# A nanobody against an acetyltransferase, residue by residue

The starting design was a nanobody (VHH) lying across strands and loops of its target, an acetyltransferase. All structures and effects described here were predicted, and none came from binding measurements.

Target sequence: MQLVSDCSVGEGTRIWNFVNLYGCTIGRDCMVGCFTEIQKGVVIGDRTRVQSHSFICEMVEVGSDCFIAHGVMFINDVYPPQPDPADWKGTVVEDGVSIGSNATILPVRIGKGAIVGAGAVVTKDVPPGAVVAGNPARVLRYRQ

Starting nanobody, numbered sequentially along the chain: EVQLVESGGGLVQAGGSLRLSCVASGISLRNRRMAWYRQPPGNERDWVATIGALVILYADSVKGRFTVSRDNAKNTLYLQMNSLEPEDTATYYCWDYQTDIWGQGTLVTVSS

Computed backbone of the complex, before any changes:
Amino acid sequence: MQLVSDCSVGEGTRIWNFVNLYGCTIGRDCMVGCFTEIQKGVVIGDRTRVQSHSFICEMVEVGSDCFIAHGVMFINDVYPPQPDPADWKGTVVEDGVSIGSNATILPVRIGKGAIVGAGAVVTKDVPPGAVVAGNPARVLRYRQ
Amino acid sequence: EVQLVESGGGLVQAGGSLRLSCVASGISLRNRRMAWYRQPPGNERDWVATIGALVILYADSVKGRFTVSRDNAKNTLYLQMNSLEPEDTATYYCWDYQTDIWGQGTLVTVSS
């Protein structure tokens, strides 16, 4: 059982059962794991994998060659509840980013090739190539 | 008031090229999620391409032949169409995700 409505999905992309995808655009050769919700207007680049139980809210853009692990939660309402969508803020995940399981992502830009550790709470932009972890997340090191 | 106005359509021979423009007013196109759609004669509207702040995606039928871009100074979205085929004949529309507003469309006819 899949709920996929008003989506554009590129060739070779695999979508598992028990998803709720609506109004989104997903590139080629992606993967969307079970129990994932991807909301209206979200854009996912080519070859990006979104693992099970993740929630990708409106106004999020994910680049190509990213890895979104299990149970990753994106937030667009920093001061909930915000009933007016005009007050929502979005996230941009640049190409080649890996986000560990159960991370929480507030509205930020995550730079190309960065790694977000499992369970991290990301409250500020992540520089390209940075490895961040913790709550609130802090830079541990930079990738080579 | 938000308005999107497409232009640049016309008659072109198969194998030819055409560049469509979508001029926006009432909104800024900078980093904005926009898309191109097309409606072939007698058919439903088909997705062509989407451009976001970072990501650009194309329908499989146009990938490698069409390029979407924008000019922030002119507040204009472009669709460069190369290697046109008769199957590309359609009215082309630009669309703004945030407001759900469509342009009026511009007709492209590709003759064999």
């Amino acid at each position: 059982m899949q709920l996929v409505s008003d989506c554009s999905v590129g060739e070779g992309t695999r979508i598992w059962n028990f998803v709720n995808l609506y109004g989104c655009t997903i590139g080629r050769d992606c993967m969307v794991g079970c129990f994932t919700e991807i909301q209206k207007g979200v854009v996912i680049g080519d070859r990006t994998r979104v693992q099970s139980h993740s929630f990708i809210c409106e106004m999020v853009e994910v680049g190509s060659d990213c890895f979104i692990a299990h149970g990753v939660m994106f937030i667009n309402d920093v001061y909930p509840p915000q009933p007016d969508p005009a007050d929502w803020k979005g996230t941009v995940v640049e190409d080649g980013v890996s986000i560990g399981s159960n991370a929480t992502i507030l509205p930020v830009r995550i730079g190309k090739g960065a790694i977000v550790g499992a369970g991290a709470v990301v409250t500020k932009d992540v520089p390209p190539g940075a490895v961040v972890a913790g709550n609130p997340a802090r830079v541990l090191r930079y990738r080579q | 008031e938000v308005q999107l106005v497409e232009s640049g359509g016309g008659l072109v021979q198969a194998g030819g090229s055409l560049r469509l423009s979508c001029v926006a007013s009432g909104i800024s196109l900078r980093n904005r999620r926009m898309a191109w759609y097309r409606q072939p004669p007698g058919n439903e509207r088909d997705w062509v391409a989407t451009i976001g702040a970072l990501v650009i995606l194309y329908a499989d039928s146009v990938k490698g032949r069409f390029t979407v871009s924008r000019d922030n100074a002119k507040n204009t979205l472009y669709l460069q169409m190369n290697s046109l085929e008769p199957e590309d004949t359609a009215t082309y529309y630009c669309w703004d995700y945030q407001t759900d507003i469509w342009g009026q469309g511009t007709l492209v006819t590709v003759s064999s």

In the nanobody's CDR2, A53, L54 and V55 made backbone hydrogen bonds to target E61, while V55 and L57 covered target V43. R33 of CDR1 and Y97 of CDR3 met the target loop around G41. From the framework, W47 rested on target S8 and T25, and D60 and K63 formed salt bridges with target R28 and D46, respectively. Each variant was built from and compared with the best design so far, called the template.

## CDR1 and its neighbours around target G41 and V43

R33M replaced an arginine that hydrogen-bonded to the backbone of target G41 and V60 and lay against G41, V42 and V43. Predicted affinity was lower. The variant could not be placed reliably, but methionine may have been a poor partner for exposed backbone polar groups.

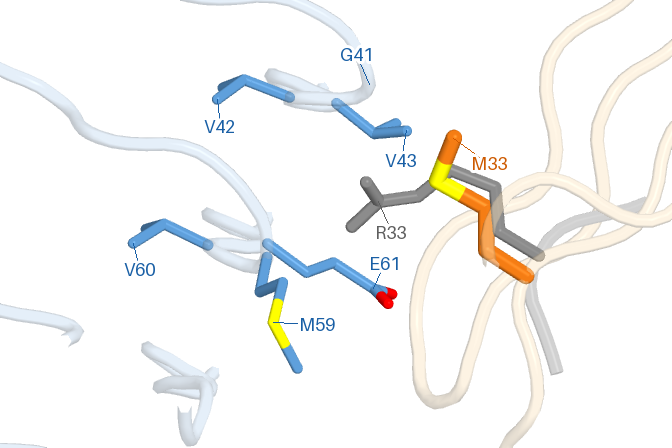
R33M beside target G41, V43 and V60, with the old side chain gray, the new one orange and target residues blue. Here and below, any dashes link polar atoms that lie close in one sampled model; the text counts only contacts that most of the models share.

A53Y/L57S/Y97W altered the alanine bonded to target E61, the leucine covering target T25, I26, G27 and V43, and the tyrosine bonded to target K40 and E58. The combination was predicted to be damaging. No dependable pose emerged to separate the three effects.

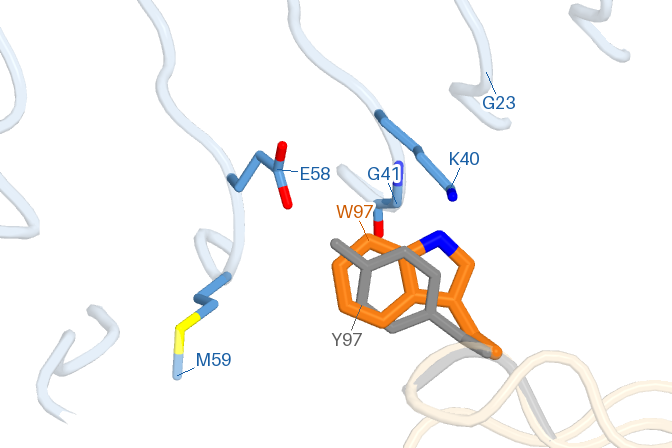
Y97W near target K40, G41 and E58, overlaid on the template's pose.

R33M/G52K/L57K removed the arginine at target G41 and put lysines at binder G52, which grazed target E61, and L57, which covered target V43. Predicted binding was reduced, and the binding mode was uncertain. Because R33M was already unfavorable alone, the lysines could not be judged.

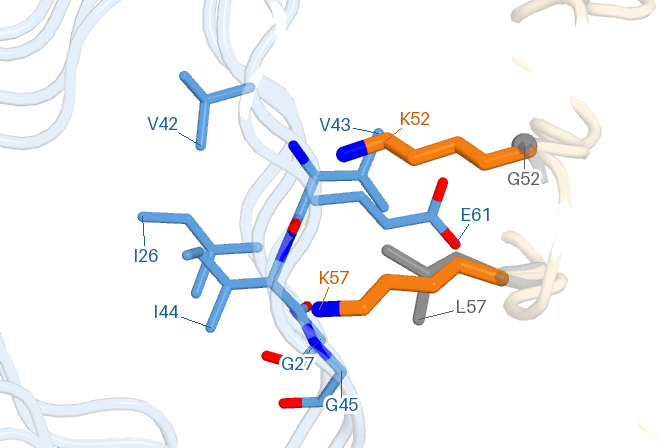
L57K and G52K near target V43 and E61, overlaid on the template's pose.

G52N gave a side chain to the glycine at the edge of target E61. This variant was inferior by the score. Its contacts could not be trusted, though the space may have been too tight for a polar amide.

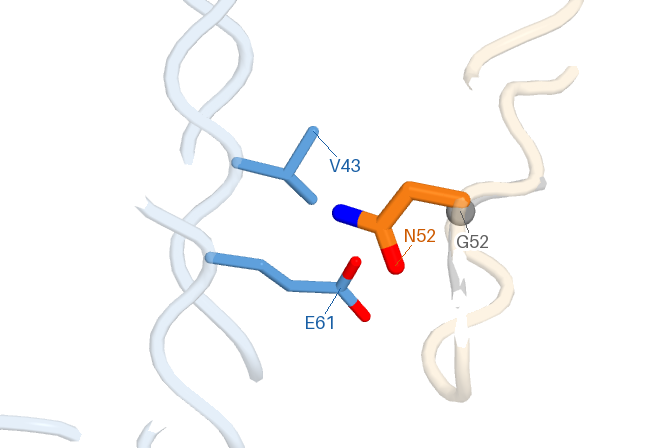
G52N with target V43 and E61, superimposed on the template's pose.

## CDR2 across target T25, V43 and E61

L57H exchanged the leucine spanning target T25, I26, G27 and V43 for a polar ring. It was predicted to diminish binding. No convincing pose was found, but a plausible inference was that this patch preferred an aliphatic partner.

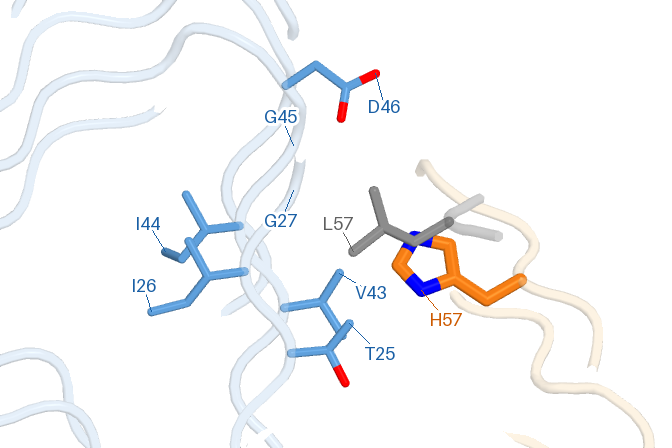
L57H beside target T25, G27 and V43.

T50V/V55T/L57I changed a threonine just within reach of target T25 and V43, a valine against target V43 and E61, and the same leucine. Predicted affinity fell. Although the substitutions roughly preserved size, the nanobody's placement became uncertain, and the cause remained open.

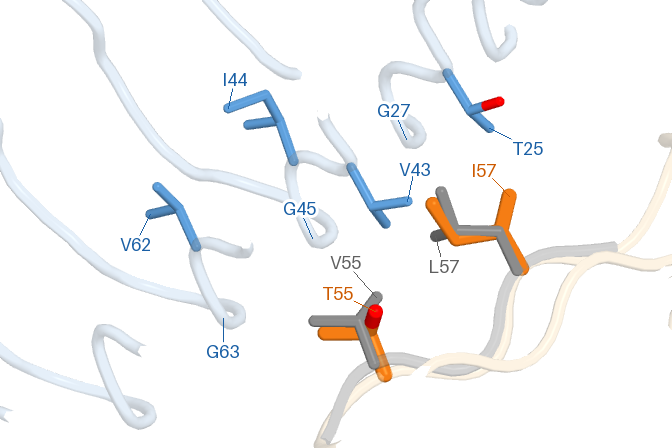
L57I and V55T near target T25, V43 and V62.

In A53V/L54F/L57S, two residues bonded to target E61 grew larger, including the leucine touching target V92 and E94, while the leucine over target V43 shrank. The variant scored as inferior. Without a reliable complex, crowding could not be distinguished from lost packing.

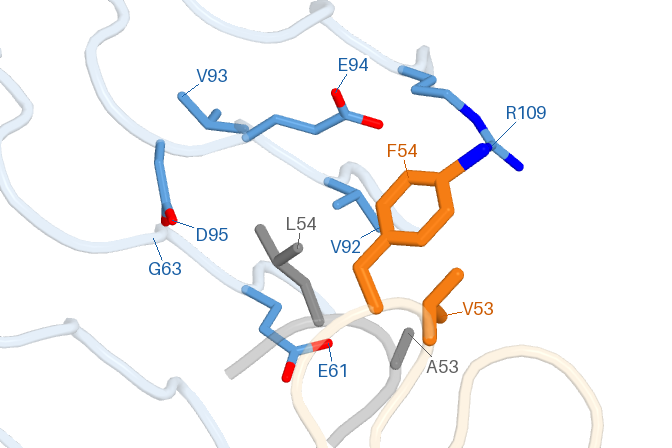
L54F and A53V near target E61, V92 and E94.

R33Y/G52H/V55N replaced the arginine at target G41, the glycine near target E61 and the valine on target V43. Together they were predicted to be damaging. Two new rings might have crowded the interface, but no trustworthy pose supported that idea.

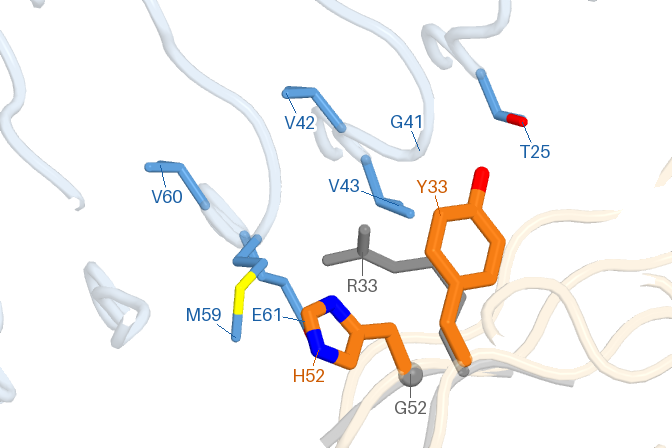
R33Y and G52H near target G41, V43 and E61, laid onto the template's pose.

T50M/L54Y/L57Y enlarged the threonine near target T25 and the leucines on target V92 and V43. Predicted binding was reduced. The geometry was unresolved, leaving excess bulk as only a possible explanation.

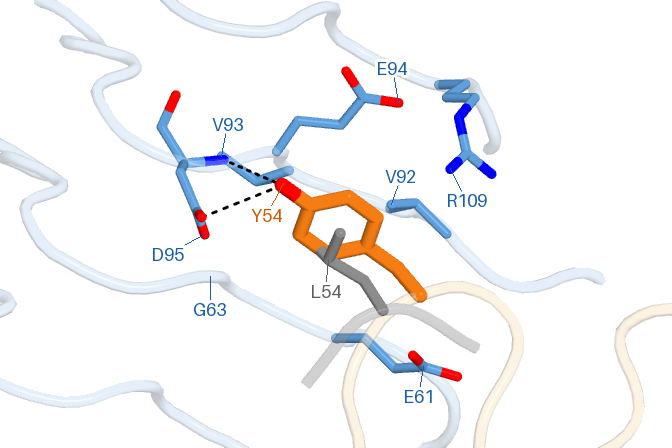
L54Y beside target E61, V92 and E94.

A53P put proline where the nanobody backbone bonded to target E61. Predicted affinity was lower, so the starting design remained the template. The pose was uncertain, but proline lacks an amide hydrogen and probably could not make that bond.

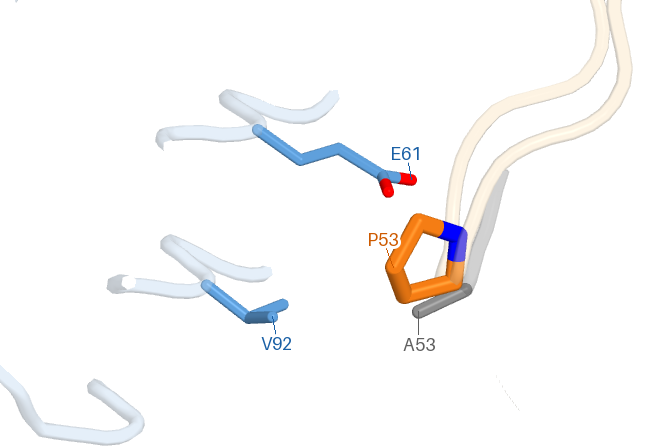
A53P near target E61 and V92, overlaid on the template's pose.

## The target's G41 loop and adjacent strands

R33T shortened the residue that reached the backbone of target G41 and V60. It was predicted to be advantageous and entered the template. The threonine only brushed target G41 and V43, and binder Y97 lost its bonds to target K40 and E58, but binder T50 gained packing and a hydrogen bond with target T25. A short polar residue may have let the nanobody settle differently; the arginine was evidently dispensable.

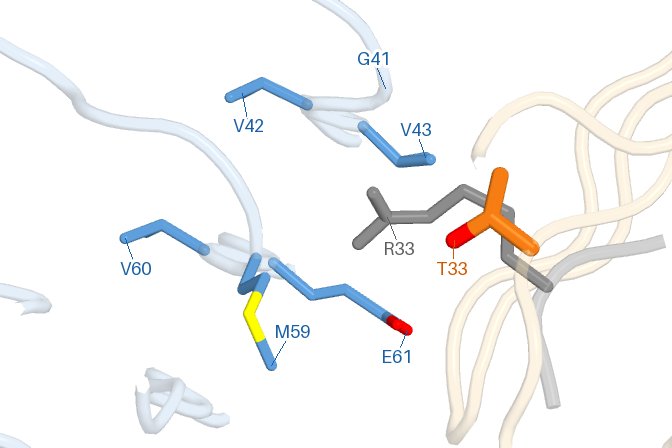
R33T beside target G41, V43 and V60.

T50S took a methyl group from the threonine now engaging target T25. The result was inferior by the score. Serine hardly reached T25, although binder Y97 recovered both hydrogen bonds. The methyl probably supplied packing and helped orient the hydroxyl.

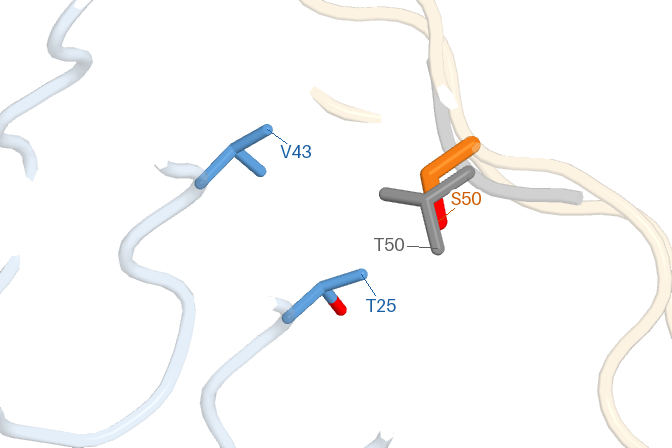
T50S with target T25 and V43.

G52R/A53W/Y97D placed large residues at two small positions beside target E61 and an acid where tyrosine touched target G41. Predicted affinity was far lower. No credible pose resulted; crowding in CDR2 and repulsion from target E58 were both possible causes.

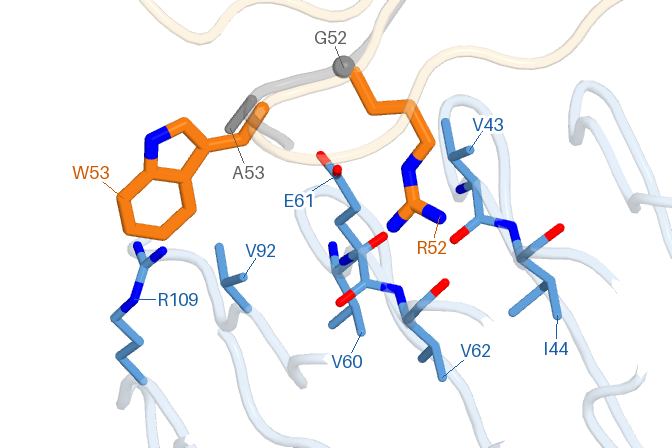
A53W and G52R near target V43, E61 and V92, laid onto the template's pose.

L54P replaced the leucine that contacted target V92 and E94 and bonded through its backbone to target E61. It was predicted to diminish binding greatly. The complex was poorly defined, but proline likely sacrificed both the hydrogen bond donor and the side chain's reach.

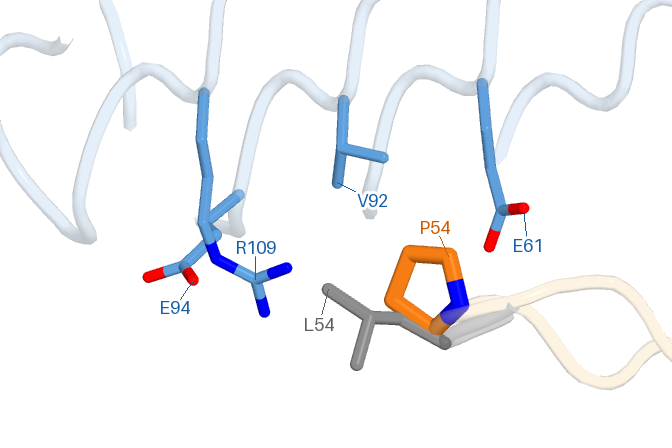
L54P near target E61, V92 and E94, superimposed on the template's pose.

L54I moved the branch point of that same side chain on target V92 and E94. Predicted binding improved, and the template became R33T/L54I. Isoleucine kept the leucine's contacts and added packing against target E61, perhaps because β-branching fitted this strand surface. Elsewhere, binder Y97 regained its bonds to target K40 and E58, while binder T50 lost its hold on target T25.

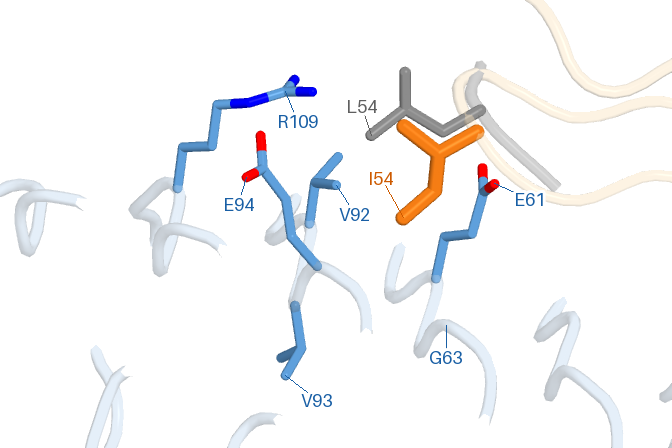
L54I beside target E61, V92 and E94.

## CDR3 and the neighbouring binder loops

R30D/A53T/Y97M changed an arginine without lasting target contact, the alanine bonded to target E61, and the tyrosine engaging target K40, G41 and E58. The set was predicted to be severely damaging. Binder D30 stayed off the target, T53 added a bond to target E61, and M97 retained only packing on target G41. The loss could not be assigned to one substitution, but a new hydrogen bond clearly did not guarantee a gain.

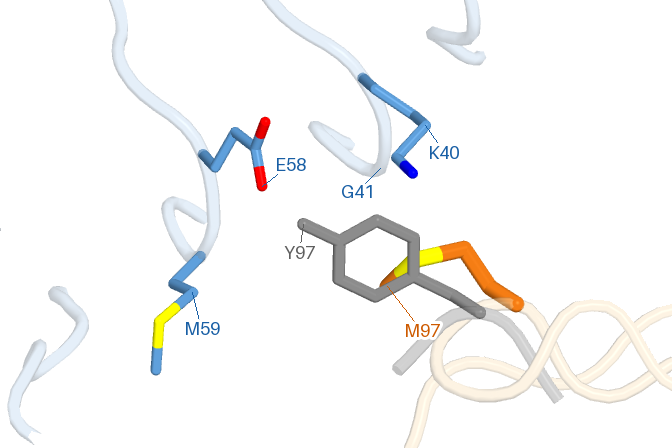
Y97M near target K40, G41 and E58.

I54K/L57I/W95T replaced the isoleucine on target E61, V92 and E94, the leucine across target T25 to G27 and V43, and a tryptophan with no persistent target contact. Predicted binding was sharply reduced. Binder K54 kept its backbone bond but packed only against target V92 and approached target R109, suggesting charge repulsion. Binder I57 lost target I26, and binder Y97 lost target K40. New bonds from binder T33 and T50 to target G41 and T25 apparently did not compensate.

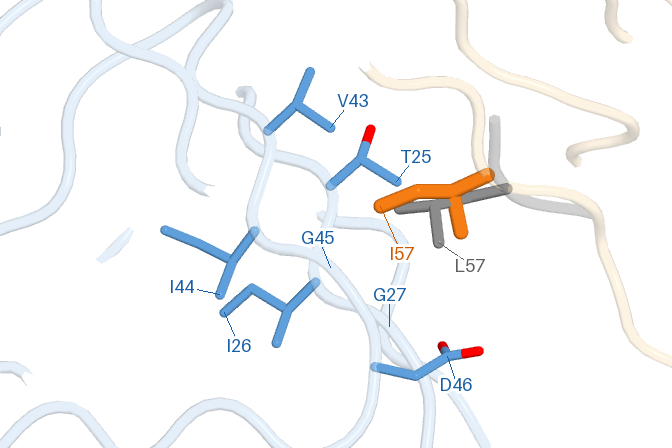
L57I beside target T25, I26, G27 and V43.

T33H/G52A/Y97M altered the threonine skimming target G41, V43 and E61, the glycine near target E61, and the tyrosine bonded to target K40 and E58. The combination was predicted to boost binding and was retained. Binder H33 bonded to the backbone of target G41 and lay against V43, M59, V60 and E61. Binder A52 contacted target V43 and E61, while M97 touched only target G41. Binder Y37 and T50 gained bonds to target S8 and T25, although binder K63 lost its salt bridge and I54 and V55 lost packing on target E61. Better filling around target V43 may have outweighed the losses, but no substitution's share was isolated.

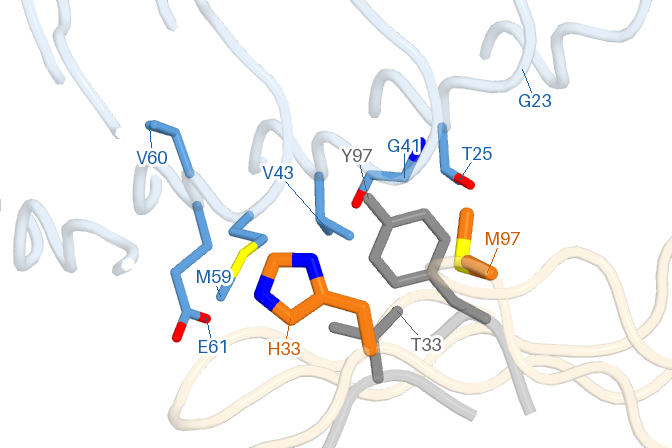
T33H and Y97M near target G41, V43, M59 and E61.

## The whole interface

The best design carried R33H/G52A/L54I/Y97M relative to the start. Its predicted affinity was far higher, and its interface was modelled with confidence.

Final sequence: EVQLVESGGGLVQAGGSLRLSCVASGISLRNRHMAWYRQPPGNERDWVATIAAIVILYADSVKGRFTVSRDNAKNTLYLQMNSLEPEDTATYYCWDMQTDIWGQGTLVTVSS

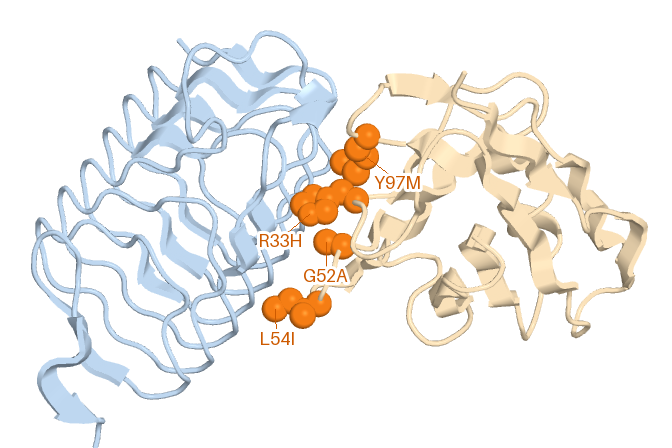
The final complex, with the target pale blue, the binder pale orange and side chains differing from the start as orange spheres.

The predictions favored a CDR2 whose backbone at binder positions 53 to 55 could hydrogen-bond to target E61. Around it they favored modest aliphatic side chains: alanine at 53, isoleucine at 54 against target V92 and E94, and valine at 55 and leucine at 57 over target V43. Threonine at binder position 50 suited target T25 better than serine did.

Near target G41, the predictions favored a compact polar residue at binder position 33, either threonine or, together with A52 and M97, histidine. Methionine at 97 appeared in both a superior and a far inferior variant, so its own value remained unknown. The binder residues to avoid were proline at 53 or 54, methionine at 33, asparagine at 52 and histidine at 57. Combined substitutions also argued, less directly, against bulky additions to CDR2 and positive charge near target R109.